Mutating a minibinder against a Pleurotus peptidase A2 domain-containing protein

The target was a peptidase A2 domain-containing protein from Pleurotus.

Target sequence: MSATRDPNKECIVAAPTQSLRIIRPIFNNRYEVECILDTGSQIIAMRRDVFDNLGLLIDIDKFITMESANLSSNQTIGLAHNVKMSLGPVDLYVQAQIVNDAPYEVLLGRPFFCLTSAVTRNYPDGRQDLTIHDPNSSRRFLIPTFKRVHRSREPKEHF

Starting binder sequence: PITERQFEEALEDQREFLDERYPDWVILGVEVEPYYGGIDLVIVHVRESDGEEFYAFKVVRYEQ

Modelled complex:
Amino acid sequence: MSATRDPNKECIVAAPTQSLRIIRPIFNNRYEVECILDTGSQIIAMRRDVFDNLGLLIDIDKFITMESANLSSNQTIGLAHNVKMSLGPVDLYVQAQIVNDAPYEVLLGRPFFCLTSAVTRNYPDGRQDLTIHDPNSSRRFLIPTFKRVHRSREPKEHF
Amino acid sequence: PITERQFEEALEDQREFLDERYPDWVILGVEVEPYYGGIDLVIVHVRESDGEEFYAFKVVRYEQ
């Protein structure tokens, strides 16, 4: 008698990468801005050029020092208070640290997720559902998220 | 500003889309939101599931 094993049991494995998800709110009733959803960030950050175009005031005394994965430290320029961002009928007000050099326009960290009592659901194909509560009403909204790419000609066939 | 025709077409288009693809969702109303360069029509939808209401929206953008 011999023992046999089944050495080729297939299993589902993770992809080597998965794109971050974005949403596109209107800031300060002016411009649509691409915002990365990042539950690993303790702040909301906005790149300097985006801040400049919005005509916002900044509190330079409220800068912070950021640490990066490259072990470097960078100071933010300051804090923009109560920046309005609109997701359709939902108006949200956030505190944004203004940064000089970032590979993104806006990064939405934990302050956004806490403000909106957000729930995310991730799918094997990389899609993400985002549900938020409007902090100023009892309404719960389903927010579409998008892949961070340059394919503006391929709209999704859902909200 | 948008015309009444543009407004009606946007609503009709969205109603047809929901009827075909998402029949449980009902249009609740429309909000007009200005932004630099134009306006957004924000068409708000609601669905009820298990005694809870869920909201969603579609933005139709008109540039100046």

Every structure described here was modelled, and every binding outcome was a prediction drawn from the modelled interface rather than a measurement.

The first design introduced p.Tyr22Leu/p.Glu33Asn into the starting binder, which served as the reference. Tyr22, in a loop, had rested against target His158 and Phe159, while Glu33, on strand 1, had lain near the like charge of target Asp91. The predicted consequence was weakened binding, and the mutations were dropped. The variant could not be placed reliably on the target, so its contacts offered no explanation.

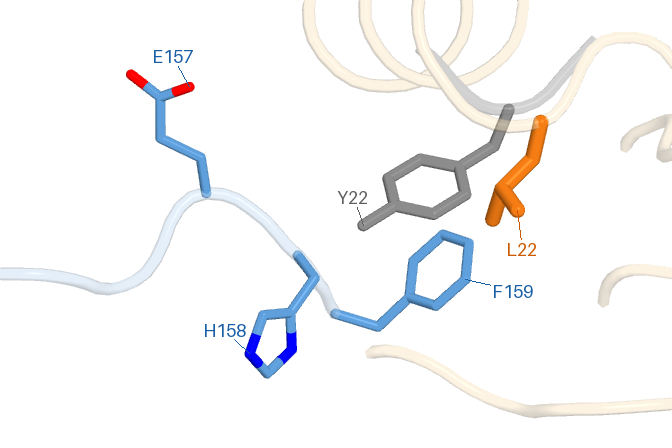
The p.Tyr22Leu mutation, overlaid on the reference pose near target Glu157, His158 and Phe159, with the old side chain gray, the new one orange and target residues blue. Each close-up shows one of several predicted models, with close polar atoms joined by dashes; the text follows the consensus of the predictions, so the two can differ.

The second design carried p.Glu48Asp, shortening a strand 2 side chain that had made no stable contact with the target. With this mutation, the binder was predicted to hold the target far more firmly, and it became the reference. Asp48 made no stable contact either, but the whole binder shifted. On helix 1, Phe17 now met target Leu142 and Pro144, and Glu20 formed a salt bridge with target Arg127, while binder Leu18, Tyr22 and Trp25 left target Phe159. The gain probably came from this new placement, although the contacts did not reveal why a shorter side chain favored it.

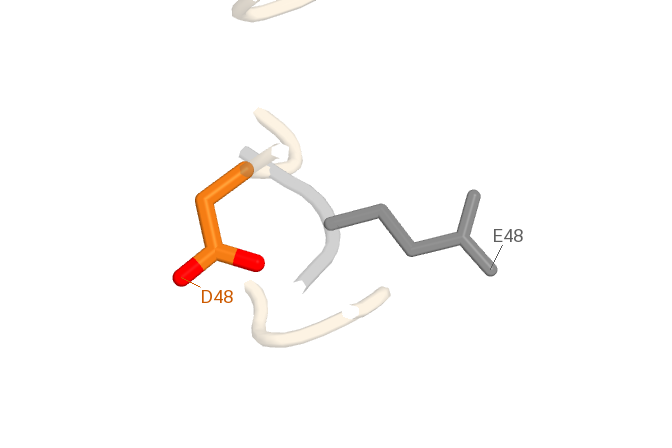
The p.Glu48Asp mutation, with the old binder overlaid on the new pose and no target residue near enough to show.

The third design combined p.Arg21Lys/p.Ile43Thr. Arg21, on helix 1, had lain against target Tyr123 and Arg127 and formed a salt bridge with target Asp129. Ile43, on strand 2, had touched target Pro89. Predicted binding dropped, and the reference stood. Lys21 kept the salt bridge and stayed near the positive Arg127 but lost Tyr123, while Thr43 only grazed Pro89. The loss of either arginine's flat guanidinium group or isoleucine's nonpolar bulk could have loosened the fit.

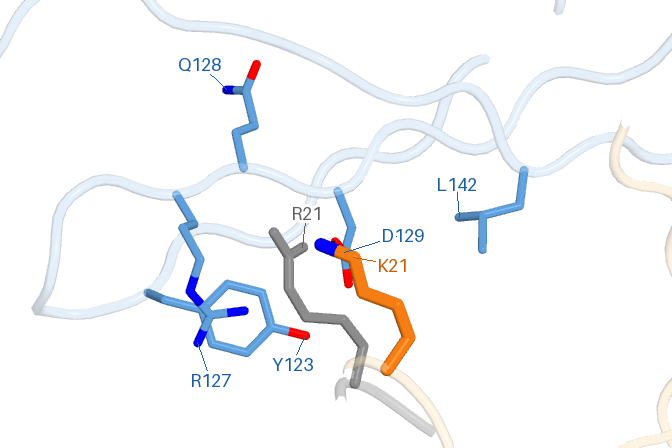
The p.Arg21Lys mutation among target Tyr123, Arg127, Asp129 and Leu142.

Next came p.Phe17Trp/p.Arg21Phe/p.Tyr36Leu. Phe17 had contacted target Asp129, Leu142 and Pro144, Arg21 had paired with that same aspartate, and Tyr36, on strand 1, had touched target Asn29. The variant showed a loss of predicted affinity and was set aside. Of these target partners, Trp17 kept only Leu142, and Leu36 still reached Asn29. Phe21 touched only target Arg127. An uncharged ring cannot form a salt bridge, so poorer anchoring of the helix was a plausible cause.

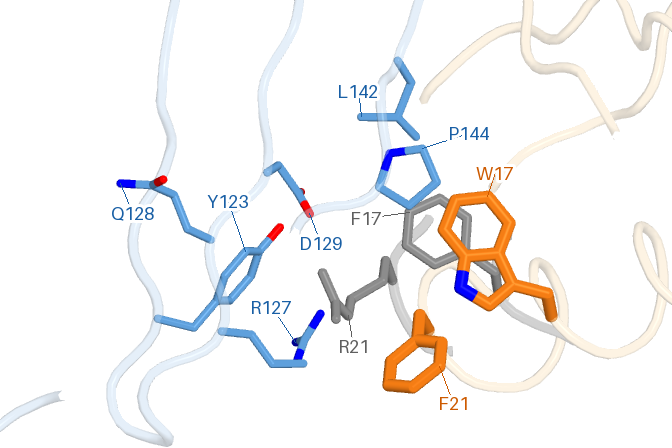
The p.Arg21Phe and p.Phe17Trp mutations beside target Tyr123, Arg127, Asp129, Leu142 and Pro144.

The fifth design made the single mutation p.Ala56Val on strand 3, where alanine had scarcely reached target Leu142. This was expected to leave the binder less able to bind, and the reference was unchanged. The larger valine did pack against Leu142, and binder Glu31 and Glu33 gained salt bridges with target Arg139. However, binder Glu20 parted from target Arg127, and binder Phe57 from target Phe141. In this background, those losses may have outweighed the added contacts.

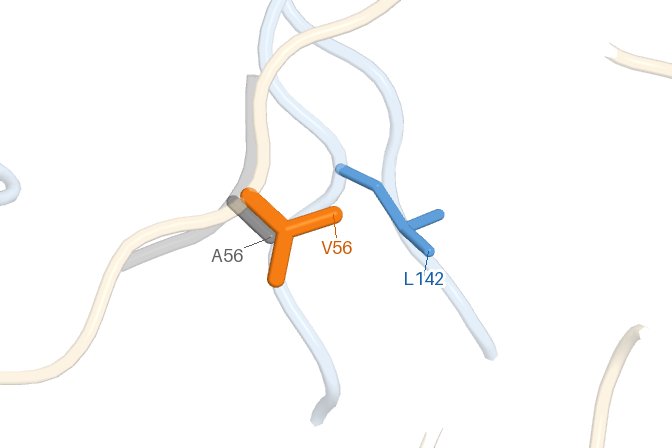
The p.Ala56Val mutation next to target Leu142.

The sixth design, p.Glu52Pro, replaced a strand 3 residue that had lain along target Arg140 and formed a salt bridge with it. If this mutation were made, the prediction indicated, binding would be severely compromised, so it was not kept. Pro52 still touched Arg140 but could not pair with its charge. Proline also lacks an amide hydrogen and restricts the backbone, so it may have distorted the strand that paired with the target.

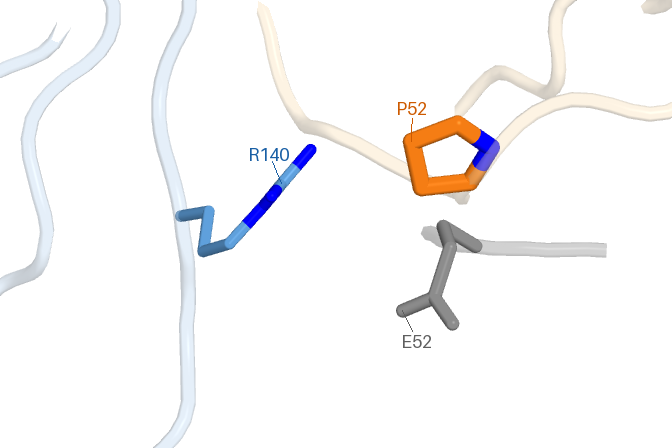
The p.Glu52Pro mutation next to target Arg140.

The seventh design carried p.Arg21Trp/p.Tyr55Leu. Arg21 had bridged to target Asp129. Tyr55, on strand 3, had contacted target Arg139 and Phe141 and made backbone hydrogen bonds with target Arg140 and Leu142. The computed consequence was greatly weakened binding, and the reference remained. Leu55 preserved those contacts, but Trp21 touched only target Arg127, and binder Phe17 and Glu20 lost target contacts too. This pointed to disruption at the helix, though a cost from the leucine could not be excluded.

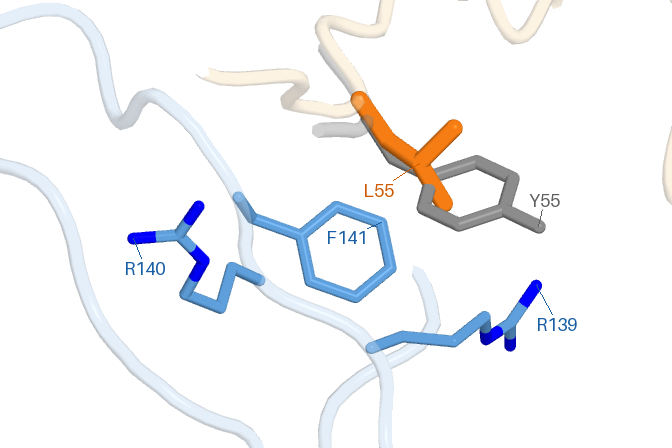
The p.Tyr55Leu mutation alongside target Arg139, Arg140 and Phe141.

In the eighth design the mutations were p.Tyr22Phe/p.Glu52Asp. Tyr22 had hydrogen-bonded to target Asp129 and touched target Leu142, and Glu52 had paired with target Arg140. With both mutations, the modelled binder held the target about as firmly, and the reference was retained. Phe22 kept only the Leu142 contact, and the shorter Asp52 hardly reached Arg140. Meanwhile, binder Glu53 gained a backbone hydrogen bond to target Arg140, and binder Phe54 met target Leu142. Gains and losses seemed to cancel.

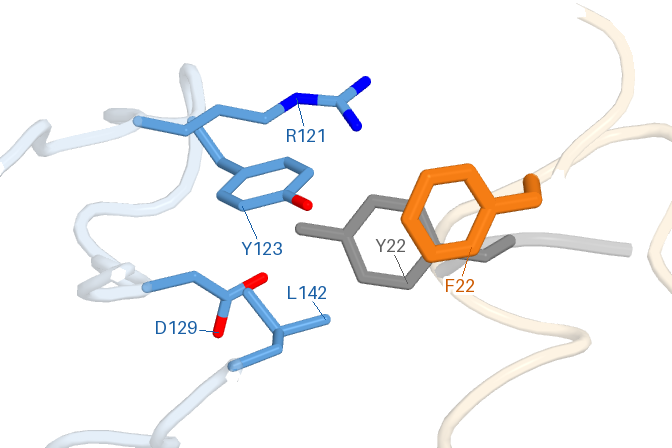
The p.Tyr22Phe mutation near target Arg121, Tyr123, Asp129 and Leu142.

The ninth design altered neighbors on strand 3 with p.Phe54Asp/p.Tyr55Trp. Phe54 had rested on target Thr131 and Arg140, and Tyr55 on target Arg139 and Phe141. Given these mutations, predicted binding dropped steeply, and neither was kept. Trp55 maintained the tyrosine's contacts. Asp54 lost Thr131 and, along with binder Asp48, formed a salt bridge with target Arg140, while binder Glu52 lost its own. New charge pairs were apparently a poor substitute for the phenyl ring, although the bulkier tryptophan might also have contributed.

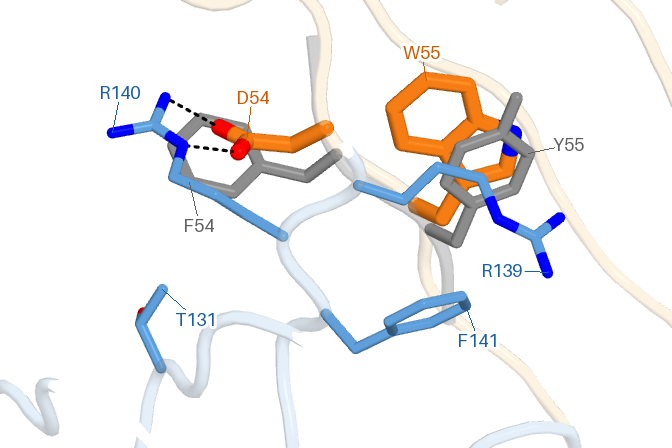
The p.Tyr55Trp and p.Phe54Asp mutations beside target Thr131, Arg139, Arg140 and Phe141.

The tenth design combined p.Tyr22Phe/p.Glu33Arg/p.Ala56Val. Tyr22 had engaged target Asp129 and Leu142, whereas Glu33 and Ala56 had only brushed target Pro89 and Leu142, respectively. The variant showed a gain in predicted affinity and became the reference. Arg33 settled against Pro89, and binder Phe22, Val56 and Phe54 all gathered on Leu142, while binder Glu53 gained a backbone hydrogen bond to target Arg140. A nonpolar cluster around the leucine was a reasonable explanation. Yet p.Ala56Val alone had been unfavorable and p.Tyr22Phe had belonged to a neutral pair, so no single mutation could take the credit.

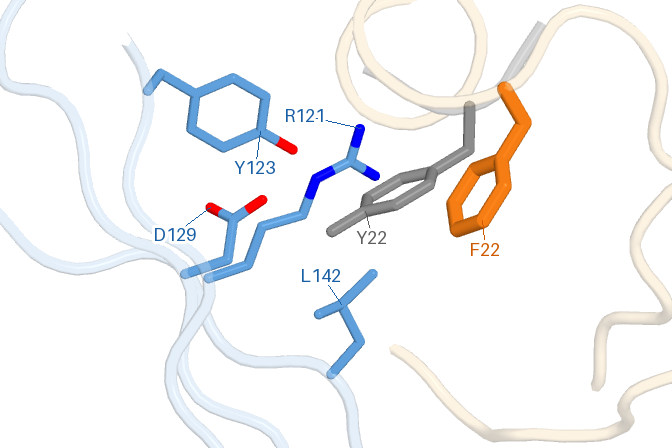
The p.Tyr22Phe mutation of this design, with target Arg121, Tyr123, Asp129 and Leu142.

The eleventh design introduced p.Trp25Phe/p.Leu41Asn. Trp25, on strand 1, had no lasting target contact in the reference, and Leu41, on strand 2, had lain against target Gly88 and Pro89. The pair was expected to leave the binder better able to bind, and this design became the reference. Phe25 stayed clear of the target. Asn41 kept both contacts and added a hydrogen bond to the Gly88 backbone, and binder Glu31 gained a salt bridge with target Arg139. An amide probably suited the accessible backbone of this glycine-containing loop, though its effect was not isolated.

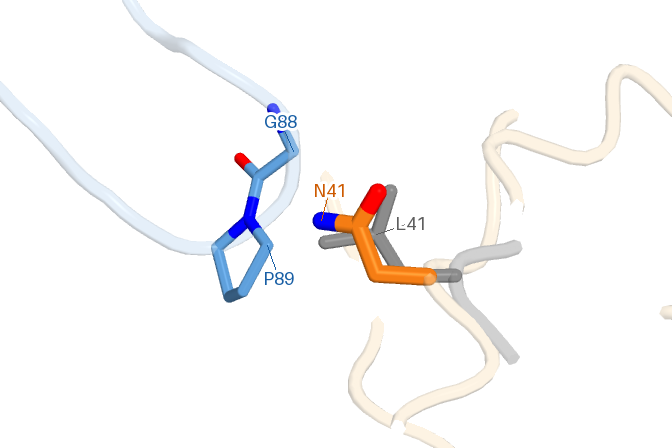
The p.Leu41Asn mutation against target Gly88 and Pro89.

The twelfth design carried p.Arg33Asp/p.Tyr36Ser/p.Phe54Lys. In the new reference, Arg33 had sat near the like charge of target Arg139, Tyr36 had touched target Asn29, and Phe54 had spanned target Arg140 and Leu142. Were these mutations made, binding would probably be compromised, according to the prediction, and they were discarded. Asp33 and Ser36 made only glancing contacts. Lys54 kept Leu142 but left Arg140, which also lost its hydrogen bond with binder Glu53. Placing a positive charge beside that arginine may have been part of the cost.

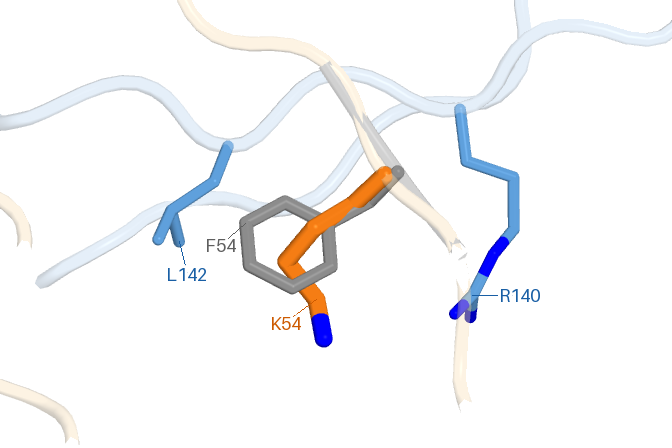
The p.Phe54Lys mutation near target Arg140 and Leu142.

The thirteenth design, p.Tyr36Gly/p.Phe54Met, again replaced the binder rings that had touched target Asn29 and target Arg140 and Leu142. The predicted consequence was much weaker binding, and the reference stood. No dependable pose emerged, so contacts could not account for the result. Glycine often destabilizes strands, and methionine lacks a rigid, flat face, so either might have mattered.

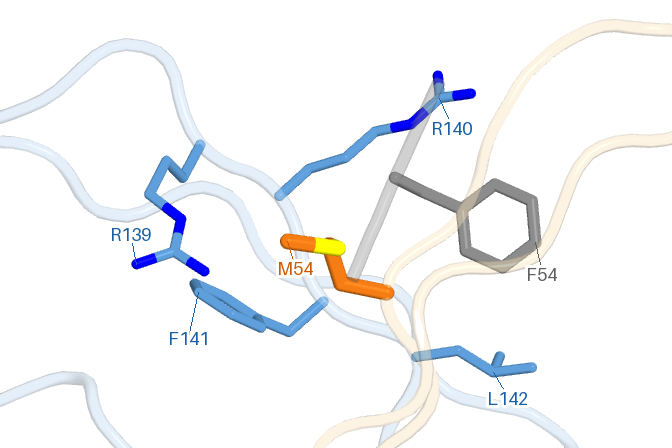
The p.Phe54Met mutation with target Arg139, Arg140, Phe141 and Leu142.

Next came p.Phe22His/p.Gly38Glu/p.Val59Pro. Phe22 had pressed on target Leu142, Gly38 had lain in a loop without a regular target partner, and Val59, on strand 3, had just skimmed target Gly88. With these mutations, the binder was computed to hold the target less firmly, and none was adopted. His22 scarcely reached Leu142, Glu38 and Pro59 made no stable contacts, and binder Asn41 lost target Pro89. The more polar histidine may have thinned the nonpolar cluster, or proline may have disturbed the strand.

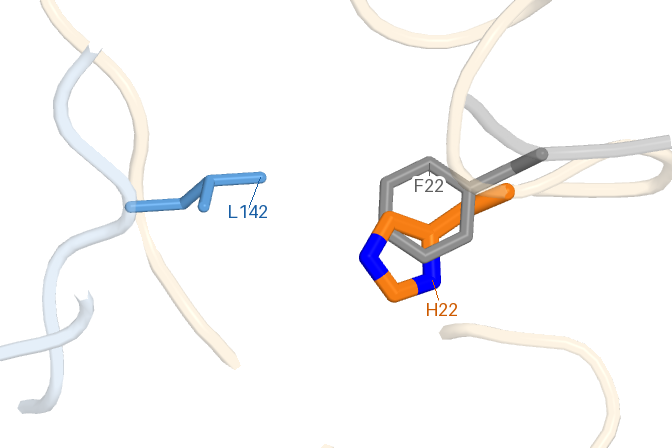
The p.Phe22His mutation beside target Leu142.

The fifteenth design combined p.Tyr35Gln/p.Ile39Phe/p.Asn41Phe. Tyr35, on strand 1, had contacted target Ile26, Asn29 and Ser86, hydrogen-bonding to the serine. On strand 2, Ile39 had grazed target Ile26, and Asn41 had hydrogen-bonded to target Gly88. Predicted binding fell, leaving the reference in place. Neither Gln35 nor Phe39 held a target contact, and binder Tyr36 lost target Asn29. Phe41 covered target Gly88 and Pro89 but could not supply the hydrogen bond. Losing two hydrogen bonds and the tyrosine's broad contact probably loosened this side of the interface.

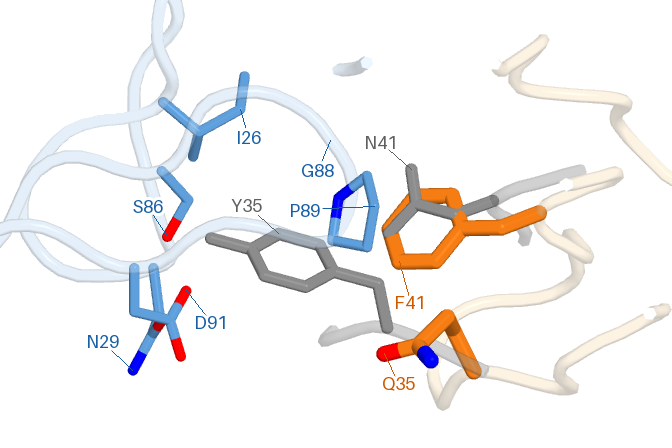
The p.Asn41Phe and p.Tyr35Gln mutations among target Ile26, Asn29, Ser86, Gly88 and Pro89.

The sixteenth design carried p.Arg33Val/p.Ile43Tyr/p.Phe54Tyr. Arg33 had lain near target Arg139, Ile43 against target Pro89, and Phe54 across target Arg140 and Leu142. The variant showed a large loss of predicted affinity and was rejected. Val33 had no consistent partner. Tyr43 kept Pro89 and hydrogen-bonded to Arg139, which lost its salt bridge with binder Glu31, while Tyr54 kept Arg140 but left Leu142. The two tyrosines may have traded a charge pair and nonpolar packing for a less valuable hydrogen bond.

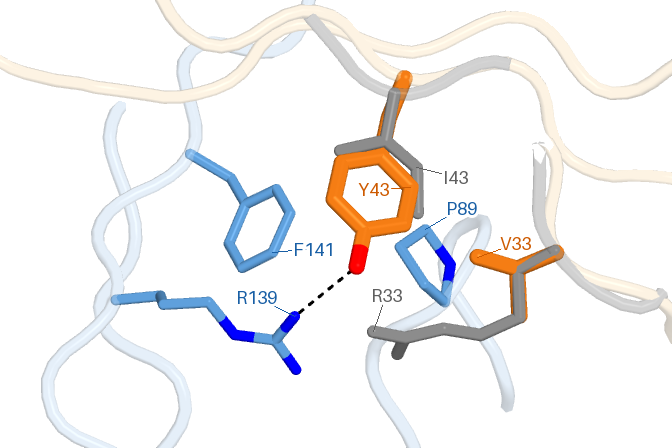
The p.Ile43Tyr and p.Arg33Val mutations near target Pro89, Arg139 and Phe141.

The best design overall was the eleventh, which carried p.Tyr22Phe/p.Trp25Phe/p.Glu33Arg/p.Leu41Asn/p.Glu48Asp/p.Ala56Val and was predicted to bind far better than the starting binder.

Final binder sequence: PITERQFEEALEDQREFLDERFPDFVILGVEVRPYYGGIDNVIVHVRDSDGEEFYVFKVVRYEQ

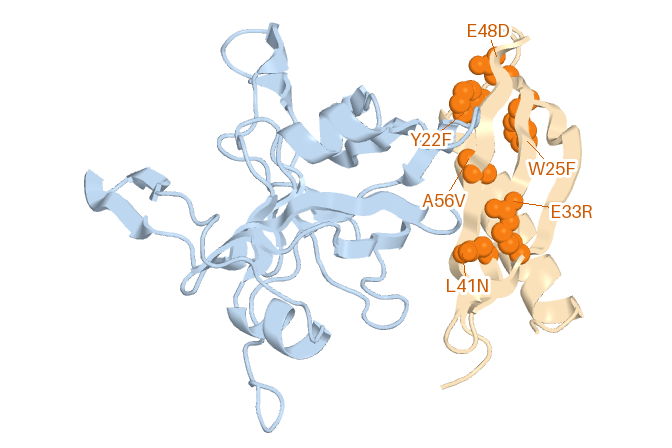
The whole final complex, with the target pale blue, the binder pale orange and the side chains that differ from the start shown as orange spheres.

Overall, the predictions favored a binder whose strand 3 paired with the backbone of target Arg140 and Leu142 through position 55, and whose Phe17, Phe22, Phe54 and Val56 surrounded target Leu142 with nonpolar side chains. At the target's Gly88 and Pro89 loop, they favored nonpolar packing from binder Ile43 and Phe57 with a hydrogen-bonding amide at position 41, while binder Tyr35 offered both a ring and a hydroxyl to target Ser86. Binder Arg21, Glu31 and Glu52 supplied opposite charges for target Asp129, Arg139 and Arg140, respectively. Aspartate was preferred at binder position 48, despite having no stable contact.

The predictions disfavored designs that put proline in strand 3 or replaced binder Arg21, Ile43 or Phe54, although those three residues were only ever mutated alongside others. They also gave no support to adding contacts for their own sake, since a new salt bridge or a larger side chain often came with losses elsewhere in the interface.